# Side-chain choices in a minibinder against a Streptomyces STAS domain protein

A proline on a helix, with leucines and a methionine close by, marks the site studied here on a STAS domain-containing protein from Streptomyces. All structures and effects on binding below came from a predictive model, and none from laboratory measurement.

Target sequence: MSVPHRAGMRPGPAPETGALTVPVRGELDDAGGQELIAVVVAHLGSPEPPPAVRLDFRELEGVDPLGLAALLMIHRHTSAAGAVLRLDNRPRSLERLLRQTNVLDHLTAAEAGRTGPGG

Starting 73-residue minibinder: SRRERRQRRNQRIFEHLKELSEVLLAGADPESPSSIRLRQLLADLEASLAKPEAEFQAAYAALEAFLDEDEEE

Modelled complex:
């Protein structure tokens, strides 16, 4: 007998309820990006995967294109798992890189109104 | 070994930037000068995988400069 454990009052994901927050500190480069991917993938594969992954960049000190690529990989993992990815407290350097490459729309496409009745 | 780890790192870097480039190209006119240049820079980076580290870093820097300077040109 299976009991539906995922739905609240609506079938959509509830932001912040059960969300995983991952602080991203220091350098988001090759090594930092690999570490971040590993943390996110581990939680997405857990017995109780989060419906949302929130990356908190408040303490981010640097980012390069390898860090940007890591964010794309994370977005692919969260999308495959049906989780929403959010990028919070983005410093100016990350914000500029994301906008200049048009990646921001790709990474922040939280699928608002894409699946199911959103609005 | 360090040499093997560096080669794996560079291969991974290329594959990640290739995926980023595919996202950018999917949203752009494939015949635009920007799309043509992006594909050229990616091909140069791929070719550099078999070359000394300095050449990989140069190809990587050229692609990074493209990503940083020009999104609509």
């Amino acid at each position: 007998m299976s009991v539906p454990h995922r739905a609240g009052m609506r079938p959509g994901p509830a932001p912040e309820t059960g969300a995983l927050t991952v602080p991203v500190r220091g350098e988001l480069d090759d090594a930092g990006g690999q570490e971040l991917i590993a943390v996110v993938v581990a939680h997405l594969g857990s017995p109780e995967p989060p419906p949302a992954v929130r990356l908190d960049f408040r303490e981010l000190e640097g980012v390069d294109p390898l860090g940007l690529a890591a964010l794309l990989m994370i977005h692919r993992h969260t999308s495959a798992a049906g989780a929403v990815l959010r990028l919070d407290n983005r410093p100016r350097s990350l914000e500029r890189l994301l906008r200049q490459t048009n990646v921001l729309d790709h990474l922040t496409a939280a699928e608002a109104g894409r699946t199911g009745p959103g609005g | 070994s360090r040499r093997e780890r560096r080669q794996r790192r560079n291969q991974r870097i290329f594959e990640h930037l290739k995926e980023l480039s595919e996202v950018l190209l999917a949203g752009a006119d494939p015949e635009s000068p920007s799309s043509i240049r992006l594909r050229q820079l990616l091909a140069d980076l791929e070719a550099s995988l078999a070359k000394p580290e300095a050449e990989f870093q140069a190809a990587y820097a050229a692609l990074e400069a493209f990503l940083d300077e020009d999104e609509e040109e």

The binder approached this proline, target Pro65, with helices 1 and 3. Each mutant was made from, and compared with, the best design so far, called the baseline.

## 1. Leu17→Tyr/Val23→Ser

Leu17→Tyr/Val23→Ser was predicted to weaken binding. On binder helix 1, Leu17 had rested against target Pro65, and Val23 against target His106. The mutant could not be placed reliably, and neither the added bulk nor the lost nonpolar surface could be singled out.

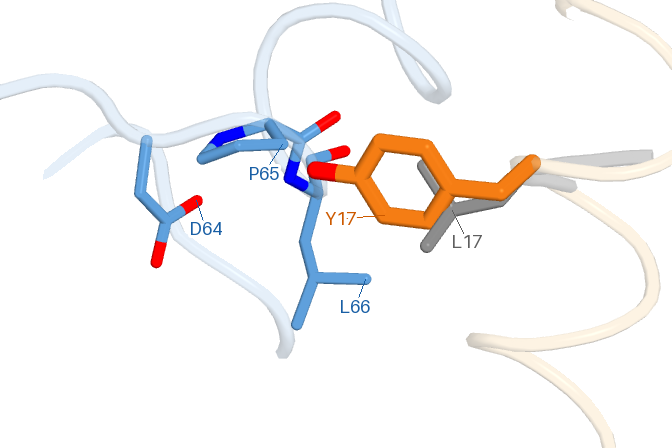
Leu17→Tyr overlaid on the baseline pose near target Asp64, Pro65 and Leu66, with the old side chain gray, the new orange and target residues blue. Only one of the repeated predictions is pictured each time, with dashes for its possible hydrogen bonds; only those that persist from model to model count as bonds in the text.

## 2. Leu20→Ser/Asp68→Lys

Leu20→Ser/Asp68→Lys was computed to be unfavorable. Binder Leu20 had lain against target Leu68 and Leu72, while Asp68, on binder helix 3, only grazed target Gln100. No dependable pose emerged. Lost hydrophobic packing was a plausible cause, but the pair did not isolate it.

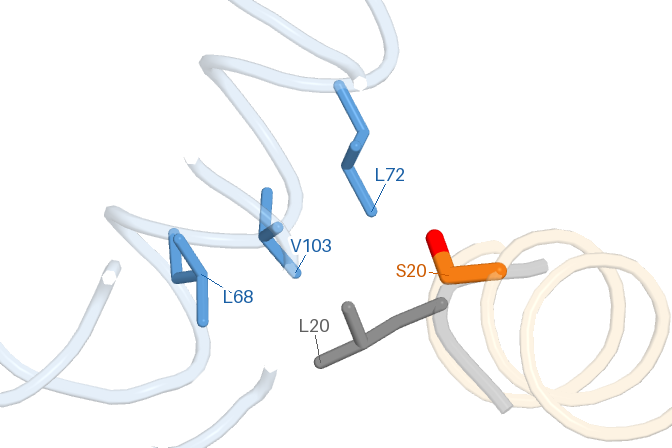
Leu20→Ser overlaid on the baseline pose near target Leu68, Leu72 and Val103.

## 3. Leu17→Tyr/Leu67→Thr

The Leu17→Tyr/Leu67→Thr mutant was less likely to bind, by the model. Binder Leu17 had met target Pro65, and binder Leu67 had brushed target Pro65, Gln100 and Thr101. Placement became uncertain. The tyrosine shared with mutant 1 invited suspicion, although it was never tested alone.

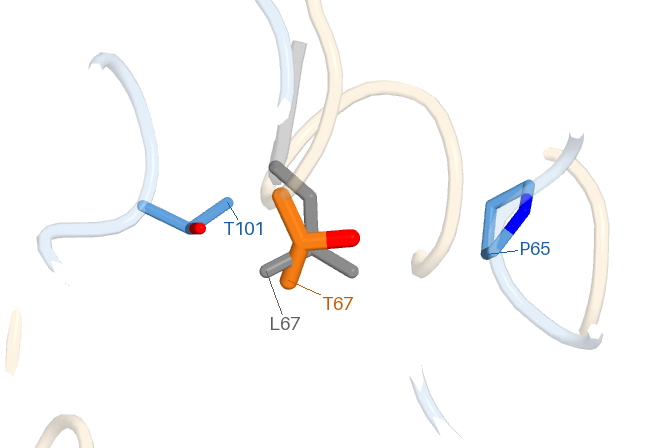
Leu67→Thr overlaid on the baseline pose near target Pro65 and Thr101.

## 4. Arg12→Met

Arg12→Met was predicted to be damaging. Arg12, on binder helix 1, had formed a salt bridge with target Asp30 and leaned on target Gln34. Methionine cannot supply that charge, but without a trustworthy pose the cause remained open.

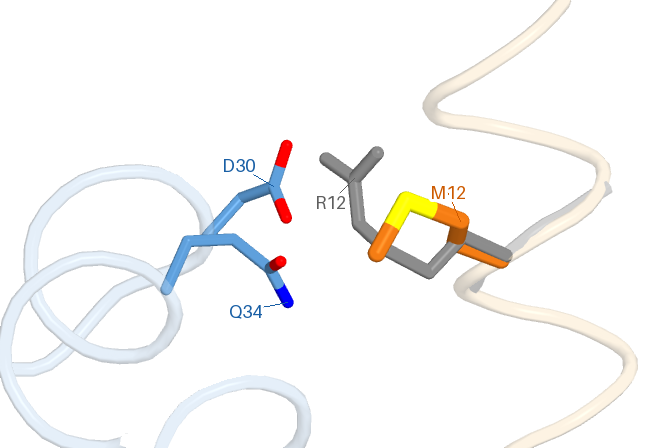
Arg12→Met overlaid on the baseline pose near target Asp30 and Gln34.

## 5. Val23→Thr

Val23→Thr was computed to be unfavorable, so the starting design remained the baseline. Threonine keeps valine's shape but trades a methyl for a hydroxyl. The mutant found no clear placement, suggesting that the contact with target His106 depended on nonpolar surface.

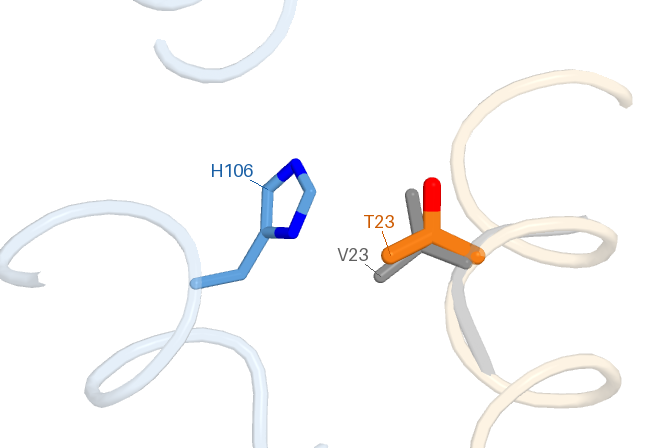
Val23→Thr overlaid on the baseline pose near target His106.

## 6. Glu19→Phe

Glu19→Phe was predicted to strengthen binding and entered the baseline. Glu19, on binder helix 1, had touched target Met73 and formed a salt bridge with target Arg76. Phenylalanine packed against both and reached target Leu72, while binder Leu20 gained contact with target Pro65. Covering this largely nonpolar patch apparently outweighed the lost charge pair.

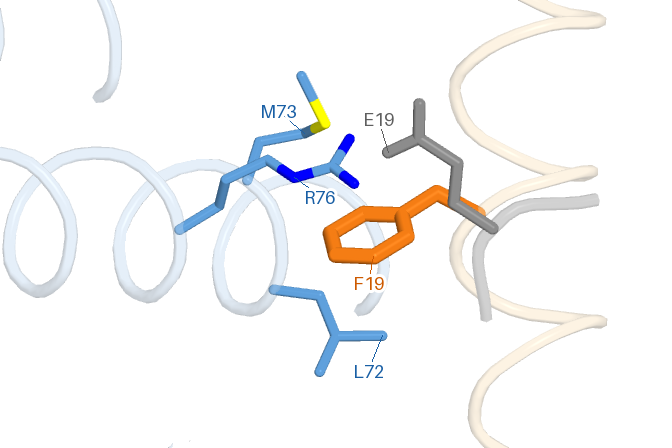
Glu19→Phe beside target Leu72, Met73 and Arg76.

## 7. Phe19→Lys

Phe19→Lys was predicted to be severely damaging. Without the ring that had covered target Leu72, Met73 and Arg76, the binder had no convincing pose. Lysine probably packed less well and brought a positive charge toward the arginine.

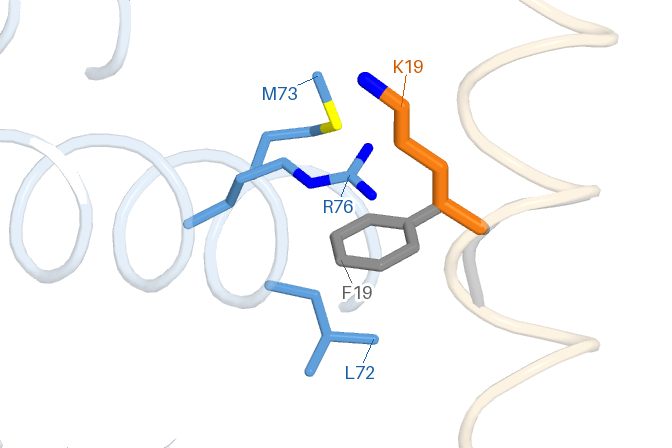
Phe19→Lys overlaid on the baseline pose near target Leu72, Met73 and Arg76.

## 8. Leu20→Ile

With Leu20→Ile, the design was far less likely to bind, by the model. Binder Leu20 had nestled among target Pro65, Leu68, Ala69 and Leu72; the mutant's position was unresolved. Isoleucine is similarly hydrophobic but branches nearer the backbone, so shape seemed to matter here.

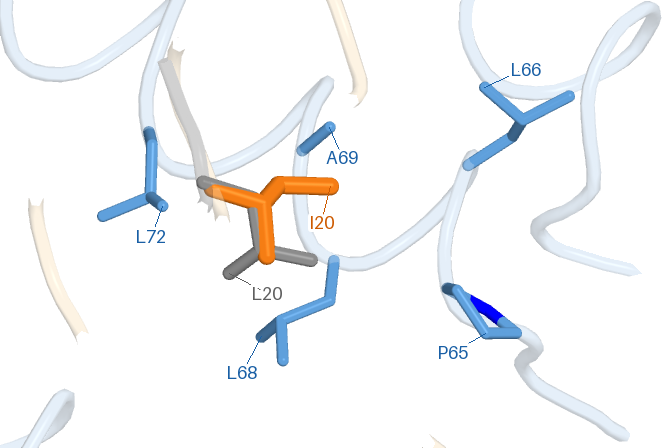
Leu20→Ile overlaid on the baseline pose near target Pro65, Leu68, Ala69 and Leu72.

## 9. Glu71→Met

Glu71→Met was computed to be favorable and was carried forward. Glu71, late in binder helix 3, had made no lasting target contact. Methionine reached target Pro65, Leu68 and Leu97. Its flexible, nonpolar chain presumably suited a surface that offered little to a carboxylate.

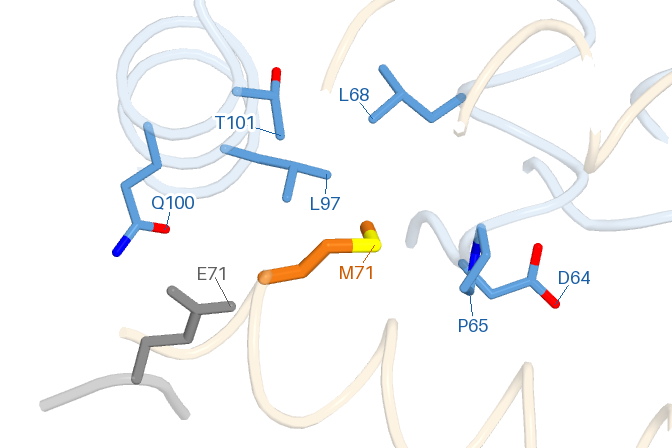
Glu71→Met near target Pro65, Leu68 and Leu97, with the old binder overlaid on the new pose.

## 10. Leu24→Ser

Leu24→Ser was predicted to weaken binding greatly. Leu24, on binder helix 1, had sat against target Thr101, and the mutant lacked a reliable pose. Small, polar serine may have given up that packing, destabilized the helix, or both.

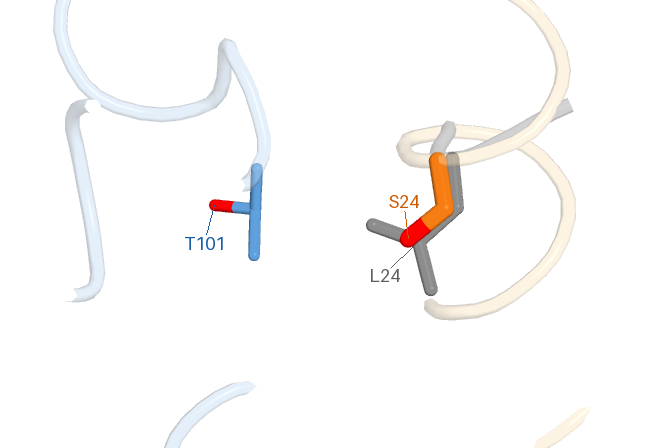
Leu24→Ser overlaid on the baseline pose near target Thr101.

## 11. Leu67→Tyr

Leu67→Tyr made binding less likely, by the model. Either side chain touched target Pro65, but binder Leu20 lost contact with target Ala69, and binder Asp68 with target Pro65. The larger ring may have nudged the neighboring packing apart.

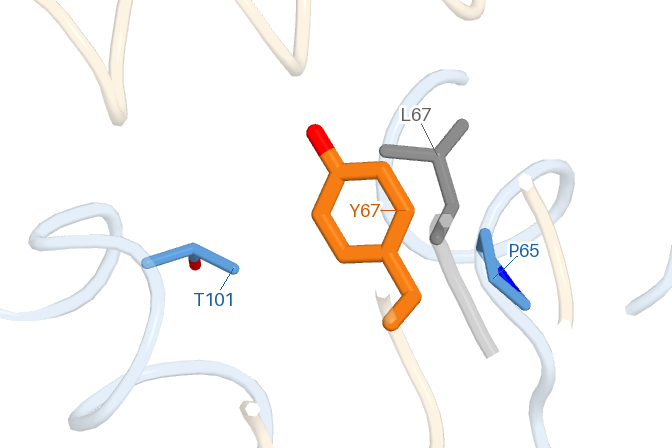
Leu67→Tyr beside target Pro65 and Thr101.

## 12. Glu64→Pro

Glu64→Pro was computed to be highly unfavorable. It removed a like-charge pairing with target Asp64 and kept contact with target Pro65, so the contacts did not explain the result. Proline, which lacks a backbone amide hydrogen, probably disturbed binder helix 3.

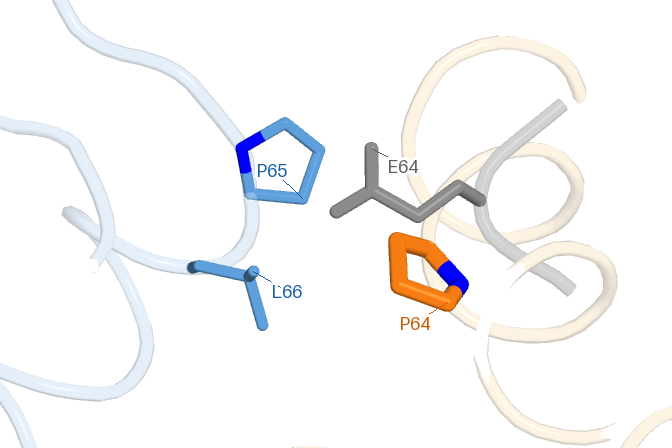
Glu64→Pro beside target Pro65 and Leu66.

## 13. Ile13→Tyr

Ile13→Tyr was predicted to be very damaging. On binder helix 1, tyrosine retained isoleucine's contact with target Leu66 and added packing and a hydrogen bond to target Asp30. These gains left the outcome unexplained, though the ring may have fitted awkwardly.

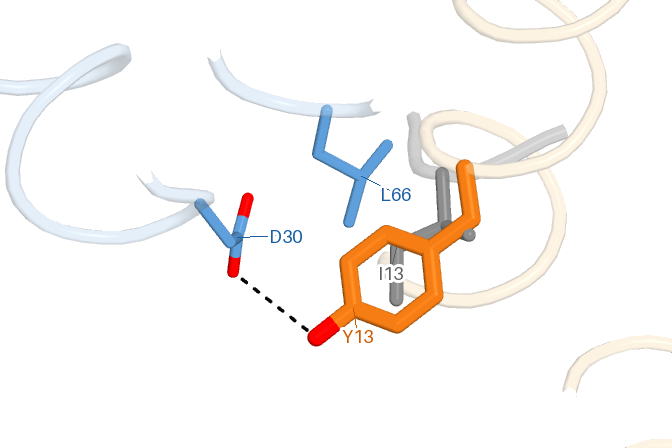
Ile13→Tyr beside target Asp30 and Leu66.

## 14. Glu72→Arg

Glu72→Arg was predicted to be tolerated, leaving the baseline unchanged. Glu72, at the end of binder helix 3, had only skimmed target Gln100, and arginine found no consistent partner. The position seemed too peripheral for its charge to matter.

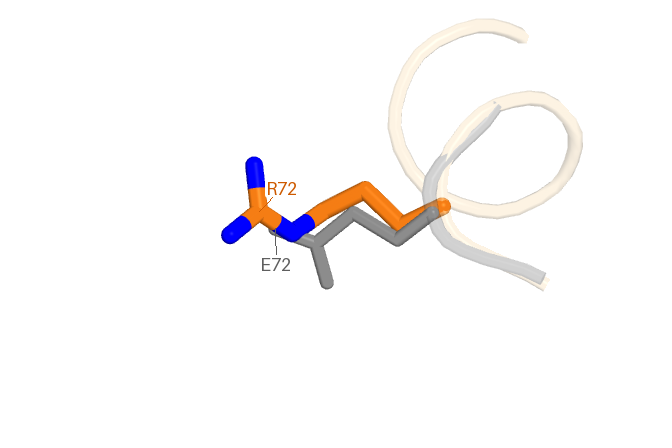
Glu72→Arg, with no target residue near enough to draw.

## 15. Asp70→Lys/Glu73→Gln

Asp70→Lys/Glu73→Gln was predicted to be advantageous, and both mutations were kept. Position 70, on binder helix 3, had no steady target contact before or after. The binder's terminal residue 73 went from a backbone hydrogen bond with target Gln100 to a glancing touch. Contacts thus offered no explanation; reducing the charge of the binder's very acidic end may have helped.

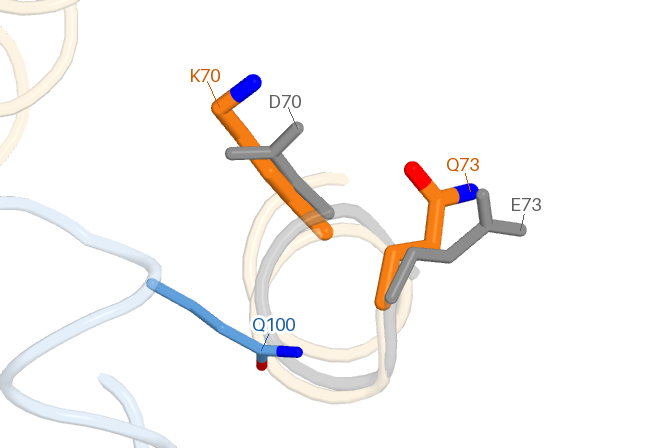
Asp70→Lys/Glu73→Gln shown with target Gln100.

## 16. Arg12→Tyr

Arg12→Tyr was computed to be neutral and was not adopted. Tyrosine lost the salt bridge to target Asp30 and a hydrogen bond to target Gln34, but still lay against Gln34. Perhaps a ring compensated where methionine had not, although the two were tried on different baselines.

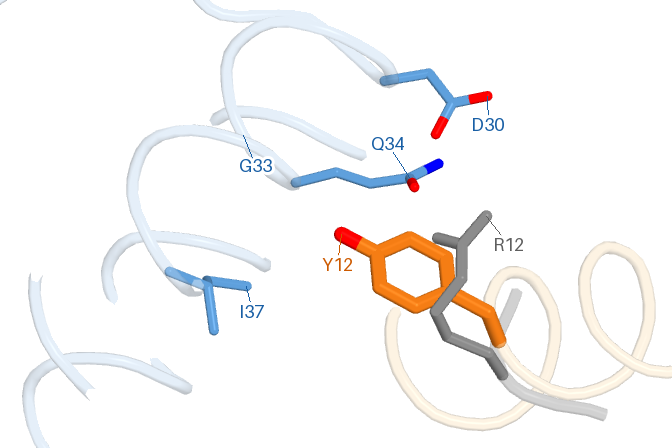
Arg12→Tyr beside target Asp30, Gly33, Gln34 and Ile37.

## 17. Gln73→Glu

The reversion Gln73→Glu was predicted to leave binding about the same, and the baseline kept glutamine. The backbone hydrogen bond to target Gln100 returned without evident benefit. This pointed to Asp70→Lys as the useful part of mutant 15.

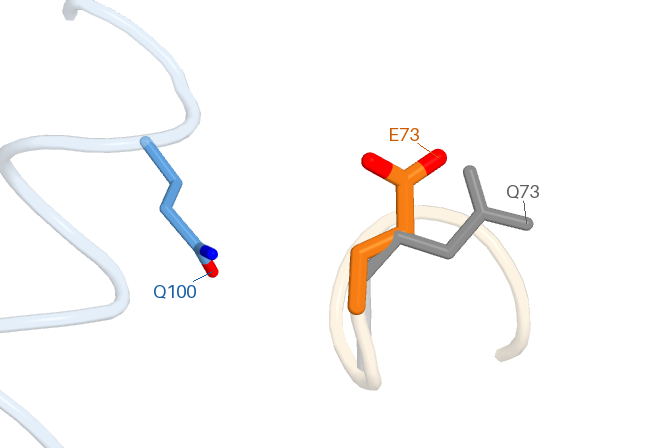
Gln73→Glu beside target Gln100.

## 18. Asp68→Lys

Asp68→Lys was predicted to strengthen binding and was retained. Both side chains lay against target Pro65, so no new contact accounted for the gain. A positive charge may have better suited target Asp64 nearby, or the binder's own acidic helix. In hindsight, Leu20→Ser was the likelier liability in mutant 2.

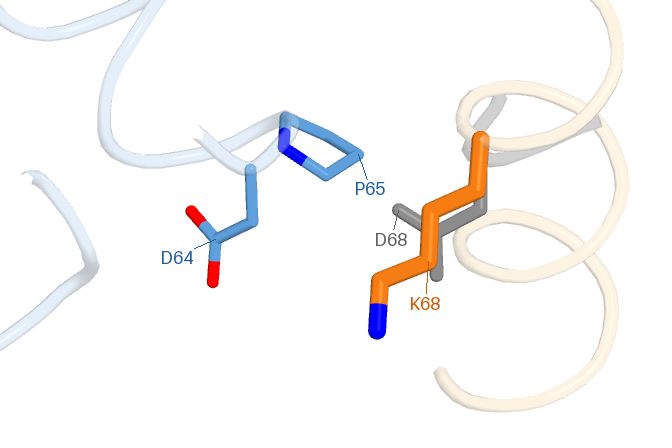
Asp68→Lys beside target Asp64 and Pro65.

## The resulting design and the target's preferences

Mutant 18 was the best overall and, by the model, far more likely to bind than the start. It carried Glu19→Phe/Asp68→Lys/Asp70→Lys/Glu71→Met/Glu73→Gln, and its interface was predicted with confidence.

Final sequence: SRRERRQRRNQRIFEHLKFLSEVLLAGADPESPSSIRLRQLLADLEASLAKPEAEFQAAYAALEAFLKEKMEQ

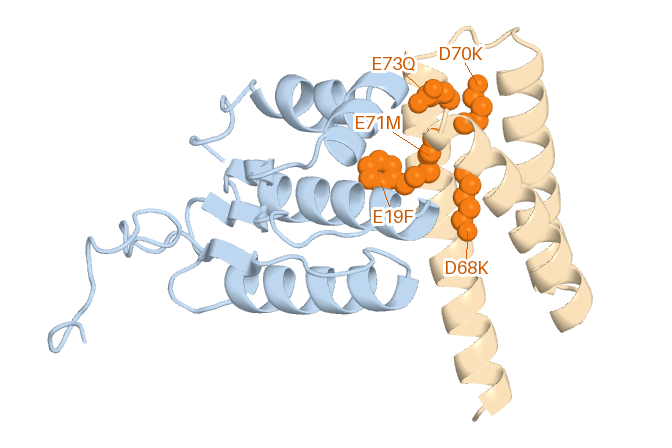
The final complex, with the target pale blue, the binder pale orange and side chains differing from the start as orange spheres.

The predictions favored a closely fitted nonpolar face on binder helix 1: Ile13 and Leu17 against target Leu66, Leu20 among target Pro65, Leu68 and Leu72, and an aromatic ring at 19 across target Leu72, Met73 and Arg76. Binder Val23 and Leu24 extended this face to target His106 and Thr101, while position 12 accepted arginine or tyrosine beside target Gln34. On binder helix 3, they favored leucine at 67 against target Pro65, methionine at 71 reaching target Leu68 and Leu97, and lysine over aspartate at 68 and probably 70. Binder positions 72 and 73 mattered little.

The changes to avoid in the binder, by the model, were polar residues at 23 and 24, lysine at 19, isoleucine at 20, methionine at 12, tyrosine at 13 or 67, and proline at 64 within the helix.